# Fitting a nanobody to the helices of HupH

The target was HupH, a hydrogenase expression protein from Pseudomonadota, and the sequence used may represent just one domain of it.

Target sequence: MVKLRIISPHYTEESTEVEDLKTYIRLFKKDGLDISHTAIETGPASIECELDQALATPGTIREVARAANEGIDVAVVACFGDPGVAASREVVRIPVLGPGQTSMYVASLLGHKFSVVTVVETVRPLIENLARQAAIIDKLASIRVINIPVMELGADVAVLNDALAREAAAAVREDHADAIVLGCTGFLGSAEAVTAKLASQDIRVPVIDPLPATIAIARALSELGLTHGPHAYRCDPDKPTRGYDTLIDTLRR

The site lay mostly on two helical stretches of HupH. One carried Val157, Ala158 and Asn161, while the other ran from Glu192 to Ser200 and mixed small side chains with charged ones. Asp156, Gly189 and Arg204 bordered them from nearby loops.

The binder was a nanobody of 120 residues, numbered here sequentially along the chain rather than by an antibody scheme.

Starting nanobody: QVQLQESGGGLVQAGGSLRLSCAASGSNFRIAYAGWYRQAPGKEREQVAGIFRSGVTEYADSVKGRFTISRDNDTVYLQMNSLKPEDTAVYYCAALVRNLDSRPYEDFYWGQGTQVTVSS

The predicted pose of the binder on its target:
């Protein structure tokens, strides 16, 4: 039994994304996998820029540490920007994955080049920087935007799926993508519709839903007994820190 | 191989209703996503409705409130109410299907089409 925790790096009180995630967990549940979910208590409502990502990070680290303290085997941060993922690896010994890096690596196994389709232009630098940090930028054909803010994604599923398919088709036709990554966890469940809409236009490429892909990889790492190397992912536990007592107390448990 | 077969088309007066069915057949498969498409003479094929494995549905603006897609195991339905002459077309079902016995990948299949004619 692999215990997997999904962590939403935004507060959840009014998030349709969290309700979609809970529905997906019920449908995705498989033998030998126990999925639980939590959200950060303090942070932004959504992540669409560098400031949001920064504000989400302390709470995300705390929830990863809590997961490890509670005997969770692997943690997944549910945001394509991977906020707090690398920092969290420094404070726990369980695998910690983000869907941005993970889904781009999966895409690189399937296509010569891939494109990311995402929400708005302010996310583009986050994705470019993530691809550079992962050393995969050379396989990134393009980043395309649908111009629908994260908080509006749930308003009309047909509008969302049509916009995703339109930009995905352009990525294949104009940018020479061999695979498509849906570059927001708010697009959860859309990969099948986008795949079908592309196929109806005789476009046959993999369409990767980042969160399901990350869950599959996270499970595999846990089953193989693999985790992050301790030499790069470490931090001095005794360094004085002011103003983060709640977080520091959680890390010391 | 999976095959899709439509039925339920025909001639109907404006304001009337029809119910289309699409039966999927084959060995050991799962429908991941299904849709209804239509093509009027001289026009491009367009999607009018789609349904996810979860039961979530989507509709083109031109049919919202009048058409309802649903599914029951390996059959996909399209209930068409308040039909207009503009709805006259060949209607195709199509599905993204996973073949469970042979290859692990998903593939996309079209039905043969069924004619719907709405007279004024």
């Amino acid at each position: 039994m692999v215990k997997l925790r999904i962590i939403s790096p935004h507060y959840t009180e009014e998030s349709t994304e969290v309700e979609d995630l809970k529905t997906y967990i019920r449908l995705f549940k498989k033998d030998g996998l126990d999925i639980s979910h939590t959200a950060i208590e303090t942070g932004p409502a959504s992540i669409e820029c560098e400031l949001d990502q920064a504000l989400a990070t302390p709470g995300t680290i705390r929830e990863v540490a809590r997961a490890a303290n509670e005997g969770i085997d692997v943690a997944v941060v549910a945001c394509f920007g991977d906020p707090g993922v690398a920092a969290s690896r420094e404070v726990v010994r369980i695998p910690v994955l983000g869907p941005g890096q993970t889904s781009m690596y999966v895409a690189s196994l399937l296509g010569h080049k891939f494109s990311v389709v995402t929400v708005v232009e302010t996310v583009r630098p986050l994705i470019e920087n993530l691809a550079r940090q992962a050393a995969i930028i050379d396989k990134l054909a393009s980043i395309r935007v649908i111009n629908i803010p994260v908080m509006e994604l749930g308003a009309d599923v047909a509008v969302l799926n049509d916009a995703l398919a339109r930009e995905a088709a352009a990525a294949v036709r104009e940018d020479h993508a061999d695979a498509i990554v849906l570059g927001c966890t708010g697009f959860l469940g859309s990969a099948e519709a986008v795949t079908a809409k592309l196929a109806s236009q005789d476009i046959r490429v993999p369409v990767i839903d980042p969160l399901p892909a990350t869950i599959a990889i996270a499970r595999a790492l846990s089953e193989l007994g693999l985790t992050h190397g301790p030499h790069a992912y470490r931090c001095d536990p005794d360094k004085p820190t002011r103003g983060y007592d709640t977080l520091i107390d959680t890390l010391r448990r | 191989q999976v095959q899709l077969q439509e039925s339920g088309g025909g001639l109907v007066q404006a304001g009337g209703s029809l119910r289309l069915s699409c039966a999927a057949s084959g060995s050991n498969f799962r429908i991941a996503y299904a849709g209804w498409y239509r093509q009027a003479p001289g026009k491009e094929r367009e999607q009018v409705a789609g349904i996810f494995r979860s039961g979530v549905t989507e509709y083109a603006d031109s049919v919202k409130g009048r058409f309802t897609i649903s599914r029951d195991n390996d059959t996909v339905y399209l209930q068409m109410n308040s039909l207009k002459p503009e709805d006259t077309a060949v209607y195709y079902c199509a599905a993204l299907v996973r073949n469970l016995d042979s290859r692990p990948y998903e593939d996309f299949y079209w039905g043969q089409g069924t004619q719907v004619t709405v007279s004024s």

Nothing was measured at the bench: every structure and outcome here is a computational prediction. Each trial mutated the incumbent, the best nanobody up to that point, and was compared with it.

## Around the target's Glu192

Trial 1 combined A32K in CDR1 with R53S in CDR2, for a large predicted gain. The nanobody's Ala32 and Arg53 had only grazed the target's Glu192. Now Lys32 rested against it, and Ser53 made both backbone and side-chain hydrogen bonds to it. The binder's Tyr33 added a backbone hydrogen bond to the same glutamate, and Phe52 moved into contact too. A compact serine may have let the loops close around the acid, though neither mutation could be credited alone. This design became the incumbent.

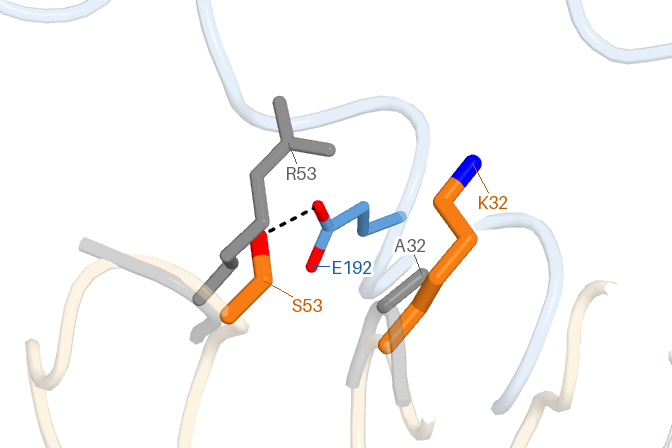
R53S and A32K beside the target's Glu192, with old side chains in gray, new ones in orange and target residues in blue. Dashes in these pictures mark polar contacts in a single prediction; the text goes by what most predictions agree on, which may be fewer bonds.

Trial 2, Y33V with S53H, brought a large predicted loss. The nanobody's Tyr33 had covered the target's Glu192, Ala193 and Ala196, and the variant could not be placed reliably on HupH. Valine offers much less surface than tyrosine, and histidine may have been too bulky to reproduce Ser53's hydrogen bonds. Either could have been responsible.

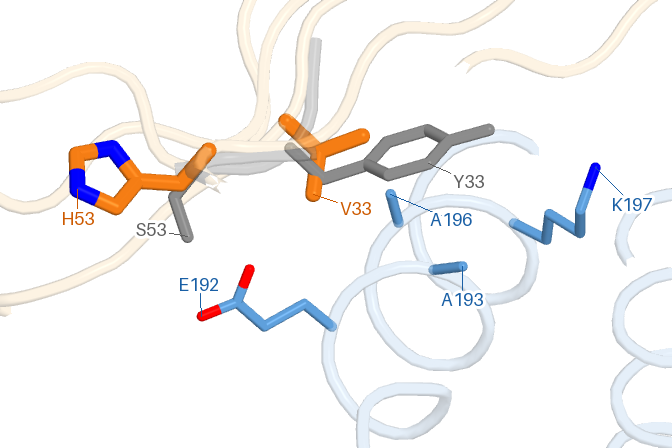
Y33V and S53H near the target's Glu192, Ala193, Ala196 and Lys197.

## CDR3 beside Thr195 and Arg204

Pairing E106Q with D107E in trial 3 led to a large predicted loss, with no dependable binding position. The binder's Glu106 had only brushed the target's Thr195, whereas Asp107 had formed a salt bridge with Arg204. Glutamate keeps that charge but holds it one carbon farther out, which might have spoiled the geometry. Removing the charge at 106 could also have mattered.

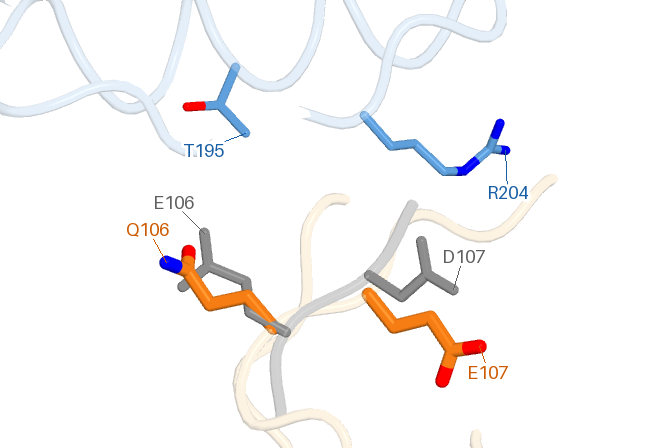
D107E and E106Q with the target's Thr195 and Arg204.

In trial 4, L96Q and E106D together produced a large predicted loss. The nanobody's Leu96 had leaned on the target's Thr195, which Glu106 touched only lightly, and the new design's docking was uncertain. Putting a polar amide in place of leucine plausibly removed a useful hydrophobic contact, but the shorter acid at 106 was not tested separately.

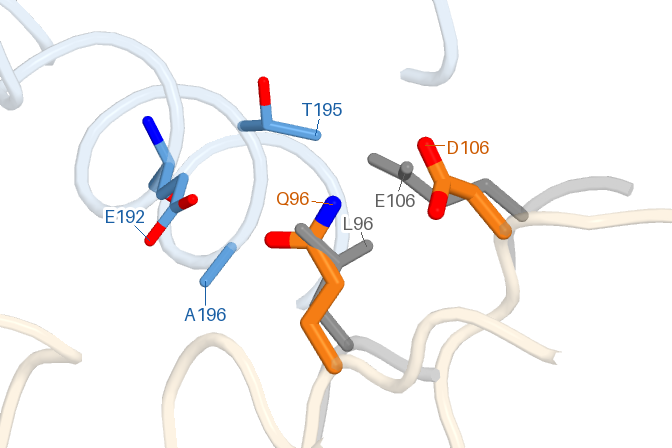
L96Q and E106D near the target's Glu192, Thr195 and Ala196.

## CDR1 and CDR2 between the helices

Trial 5 introduced Y33W and F52K, and the predicted loss was large. The binder's Tyr33 had lain over the target's Glu192, Ala193 and Ala196, while Phe52 had reached from Val157 across to Glu192 and Ala193. No trustworthy arrangement emerged after the swap. A larger ring may have crowded the helix, or lysine may have brought a charge into a partly nonpolar space.

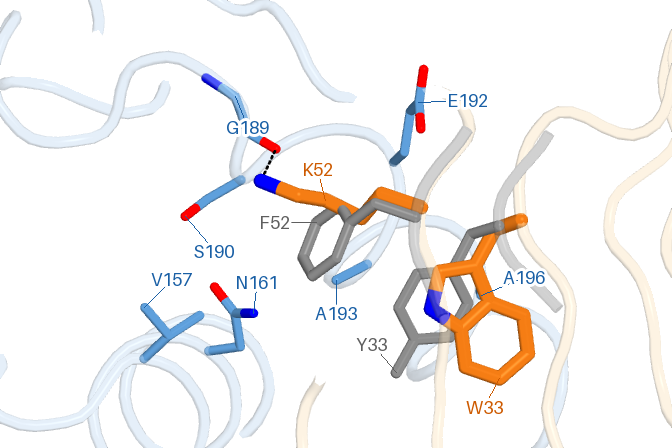
Y33W and F52K among target residues including Val157, Asn161, Glu192, Ala193 and Ala196.

N28D, in CDR1, gave a predicted gain in trial 6. Neither the asparagine nor the aspartate kept up any contact with HupH. Elsewhere, the nanobody's Leu96 came to rest against the target's Glu192, and Lys32 lost its close contact there. A small adjustment of the loop was possible, but the contacts did not explain the result. Asp28 joined Lys32 and Ser53 in the new incumbent.

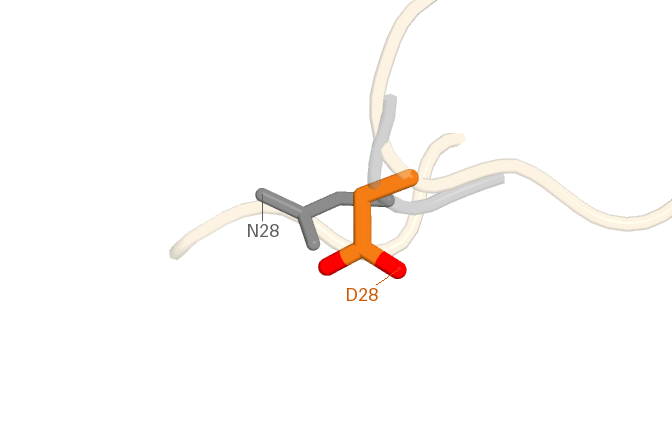
N28D on the nanobody, with no target residue near enough to be drawn.

Trial 7 tried F52W alone and returned a large predicted loss. The binder's phenylalanine had sat against the target's Val157, Glu192 and Ala193. Tryptophan kept Ala193 and reached Asn161, but gave up close contact with Val157 and Glu192. The nanobody's Lys32 regained its contact with Glu192, evidently without compensating. The larger rigid ring probably fitted less well between the helices.

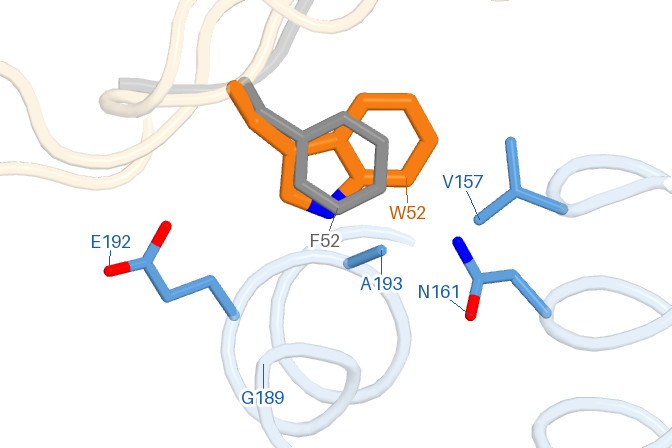
F52W with the target's Val157, Asn161, Gly189, Glu192 and Ala193.

## Along the face from Glu192 to Ser200

A large predicted loss followed S53R and F108M in trial 8, and the complex could no longer be modelled with confidence. The nanobody's Ser53 had hydrogen-bonded to the target's Glu192, and Phe108 had covered Ala196, Ala199 and Ser200. The variant gave up both the small hydroxyl and a flat ring suited to those short side chains. The starting nanobody had docked with Arg53, so the arginine was not necessarily the whole cause.

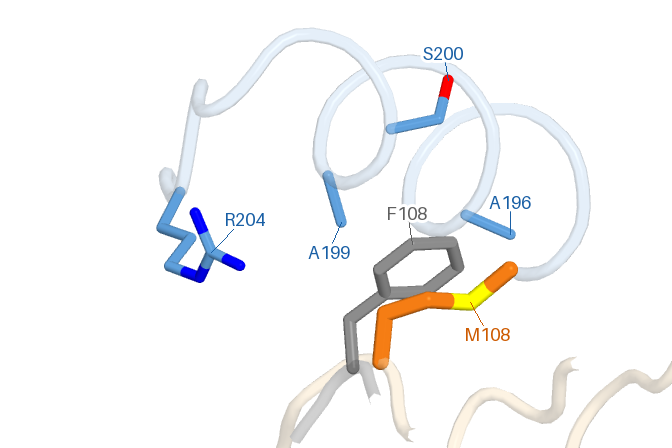
F108M near the target's Ala196, Ala199, Ser200 and Arg204.

Trial 9 made the single CDR2 mutation E58Y, at a large predicted loss. The binder's Glu58 had linked the two helices by resting on the target's Ala158, hydrogen-bonding to Asn161 and forming a salt bridge with Lys197. With tyrosine, no convincing complex was found. A neutral ring cannot supply that salt bridge, and its bulk probably disturbed the other contacts as well.

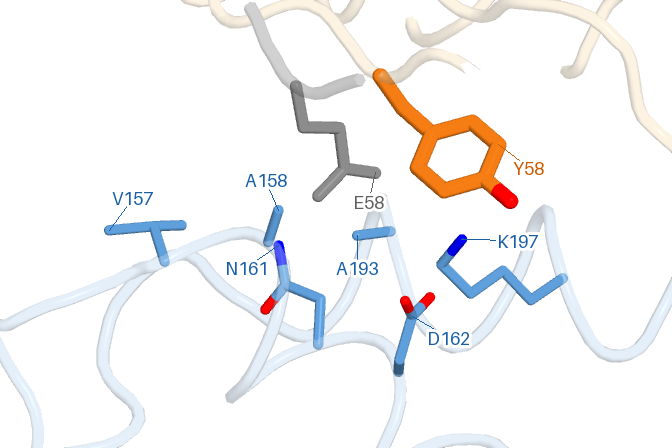
E58Y among target residues including Ala158, Asn161 and Lys197.

For Y33R in trial 10, the outcome was a large predicted loss. The nanobody's tyrosine had spread across the target's Glu192, Ala193 and Ala196, whereas the arginine variant had no well-defined placement. Arginine might seem a natural partner for Glu192, but much of this patch was alanine, which likely suited a ring better than a flexible, charged chain.

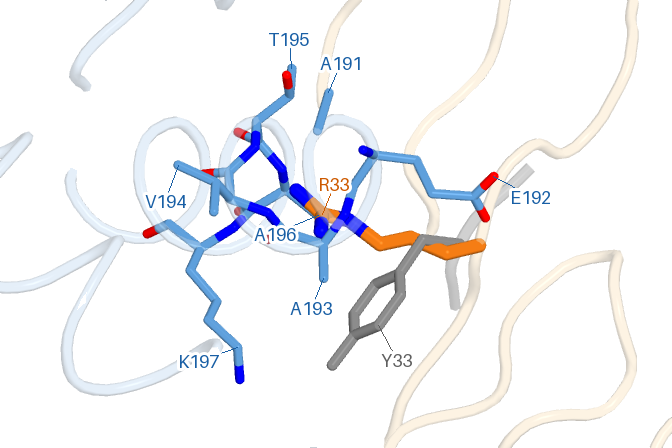
Y33R laid onto the earlier design's pose, near target residues including Glu192, Ala193 and Ala196.

## The binder's position 52 and CDR3

Trial 11 tested F52M, which delivered a predicted gain. Where the binder's phenylalanine had pressed against the target's Val157, Glu192 and Ala193, methionine touched them only lightly and also skimmed Asn161 and Gly189. Taken with the tryptophan result, this suggested that a slim, flexible side chain fitted the space more easily than a rigid ring. Met52 was carried forward in the incumbent.

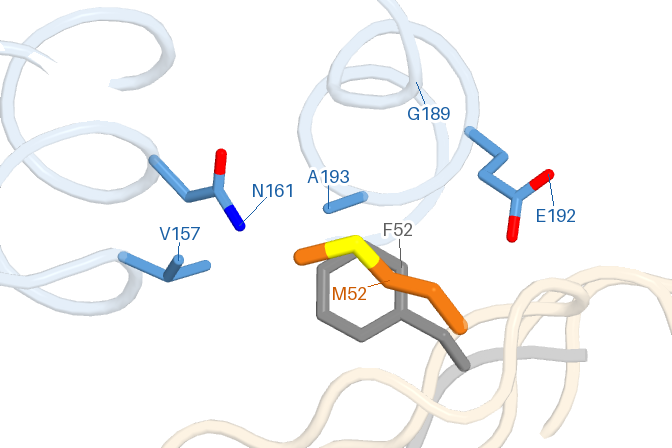
F52M with the target's Val157, Asn161, Gly189, Glu192 and Ala193.

M52V and F108W came together in trial 12, resulting in a large predicted loss. The shorter valine still brushed the target's Gly189, Glu192 and Ala193, but no longer reached Val157 or Asn161. Trp108 covered Ala196, Ala199 and Ser200, as phenylalanine had. The binder's Lys32 replaced Leu96 against Glu192, and its Glu58 came close to the target's Asp162, a pairing of like charges. Lost reach, added bulk or that repulsion could each have contributed.

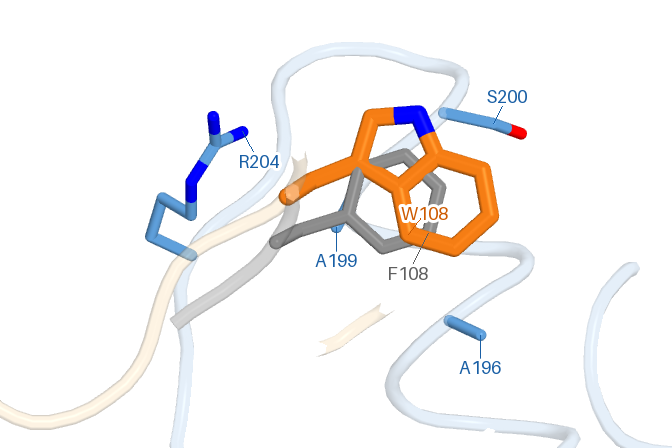
F108W beside the target's Ala196, Ala199, Ser200 and Arg204.

With D101G in trial 13, predicted binding was essentially unchanged. This CDR3 position made no persistent contact with HupH as either aspartate or glycine, which fitted the neutral result. The incumbent kept Asp101.

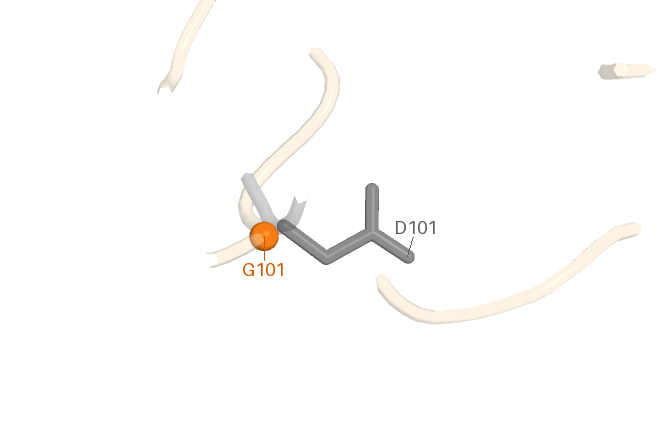
D101G on the nanobody, with no target residue within drawing distance.

## The polar contacts of CDR2

Trial 14 paired S53R with E58K and registered a large predicted loss. The nanobody's Ser53 had engaged the target's Glu192, and Glu58 had met Ala158, Asn161 and Lys197. The variant docked differently: Arg53 formed a salt bridge with the target's Asp20 and a hydrogen bond to the backbone of Gly154, while Lys58 lay against the target's Phe28. In the original position, Lys58 would have faced the like-charged Lys197, which may have encouraged the move, though the two mutations' effects could not be separated.

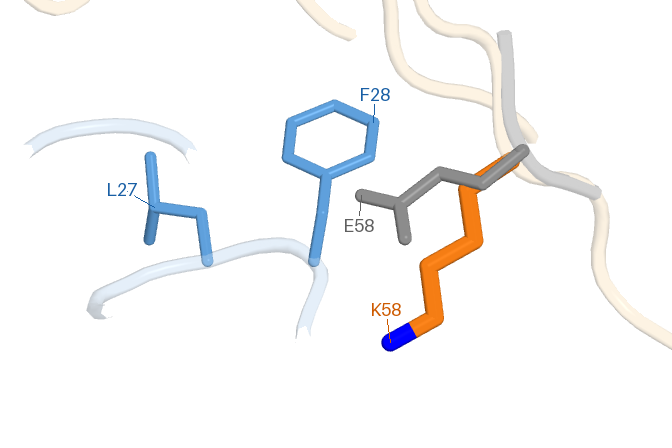
E58K near the target's Leu27 and Phe28, with the old binder laid onto the new pose.

## What HupH wants from a binder

The best design overall came from trial 11 and carried N28D, A32K, F52M and R53S. It represented a large predicted gain over the start, and its interface was modelled with confidence.

Final nanobody: QVQLQESGGGLVQAGGSLRLSCAASGSDFRIKYAGWYRQAPGKEREQVAGIMSSGVTEYADSVKGRFTISRDNDTVYLQMNSLKPEDTAVYYCAALVRNLDSRPYEDFYWGQGTQVTVSS

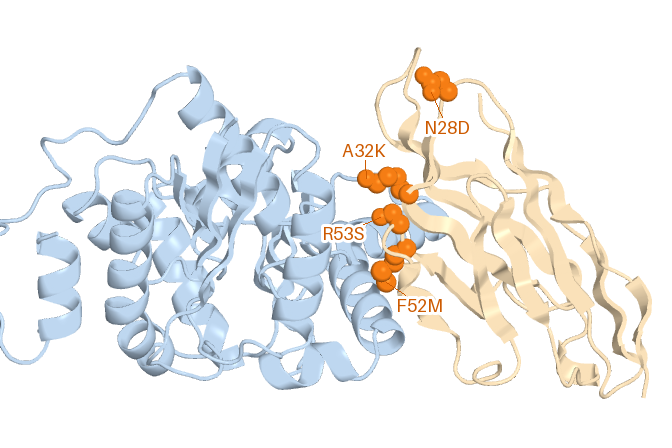
The final complex, with HupH in pale blue, the nanobody in pale orange and side chains that differ from the start as orange spheres.

The predictions favored covering the target's alanine-rich helix with broad, largely nonpolar side chains: the binder's Tyr33 over Ala193 and Ala196, Phe108 over Ala196, Ala199 and Ser200, and Leu96 beside Thr195. The framework's Tyr37 and Trp110 also met Ser200, though neither was varied. Between the helices, flexible methionine was preferred at binder position 52.

Around that core, the predictions favored well-placed polar partners. The binder's Ser53 hydrogen-bonded to Glu192, Glu58 engaged Asn161 and Lys197, and Asp107 paired with Arg204. The untested framework residues Gln47 and Lys64 met the target's Lys197 and Asp156, respectively. Lys32 and Asp28 were worth keeping, although their own roles remained unclear.

The clearest things to avoid, each a large predicted loss on its own, were arginine at 33, tryptophan at 52 and tyrosine in place of the acid at 58. Bulkier residues at 53 and substitutions at 96, 106, 107 and 108 also fared poorly, but only ever in pairs, so those warnings were less certain.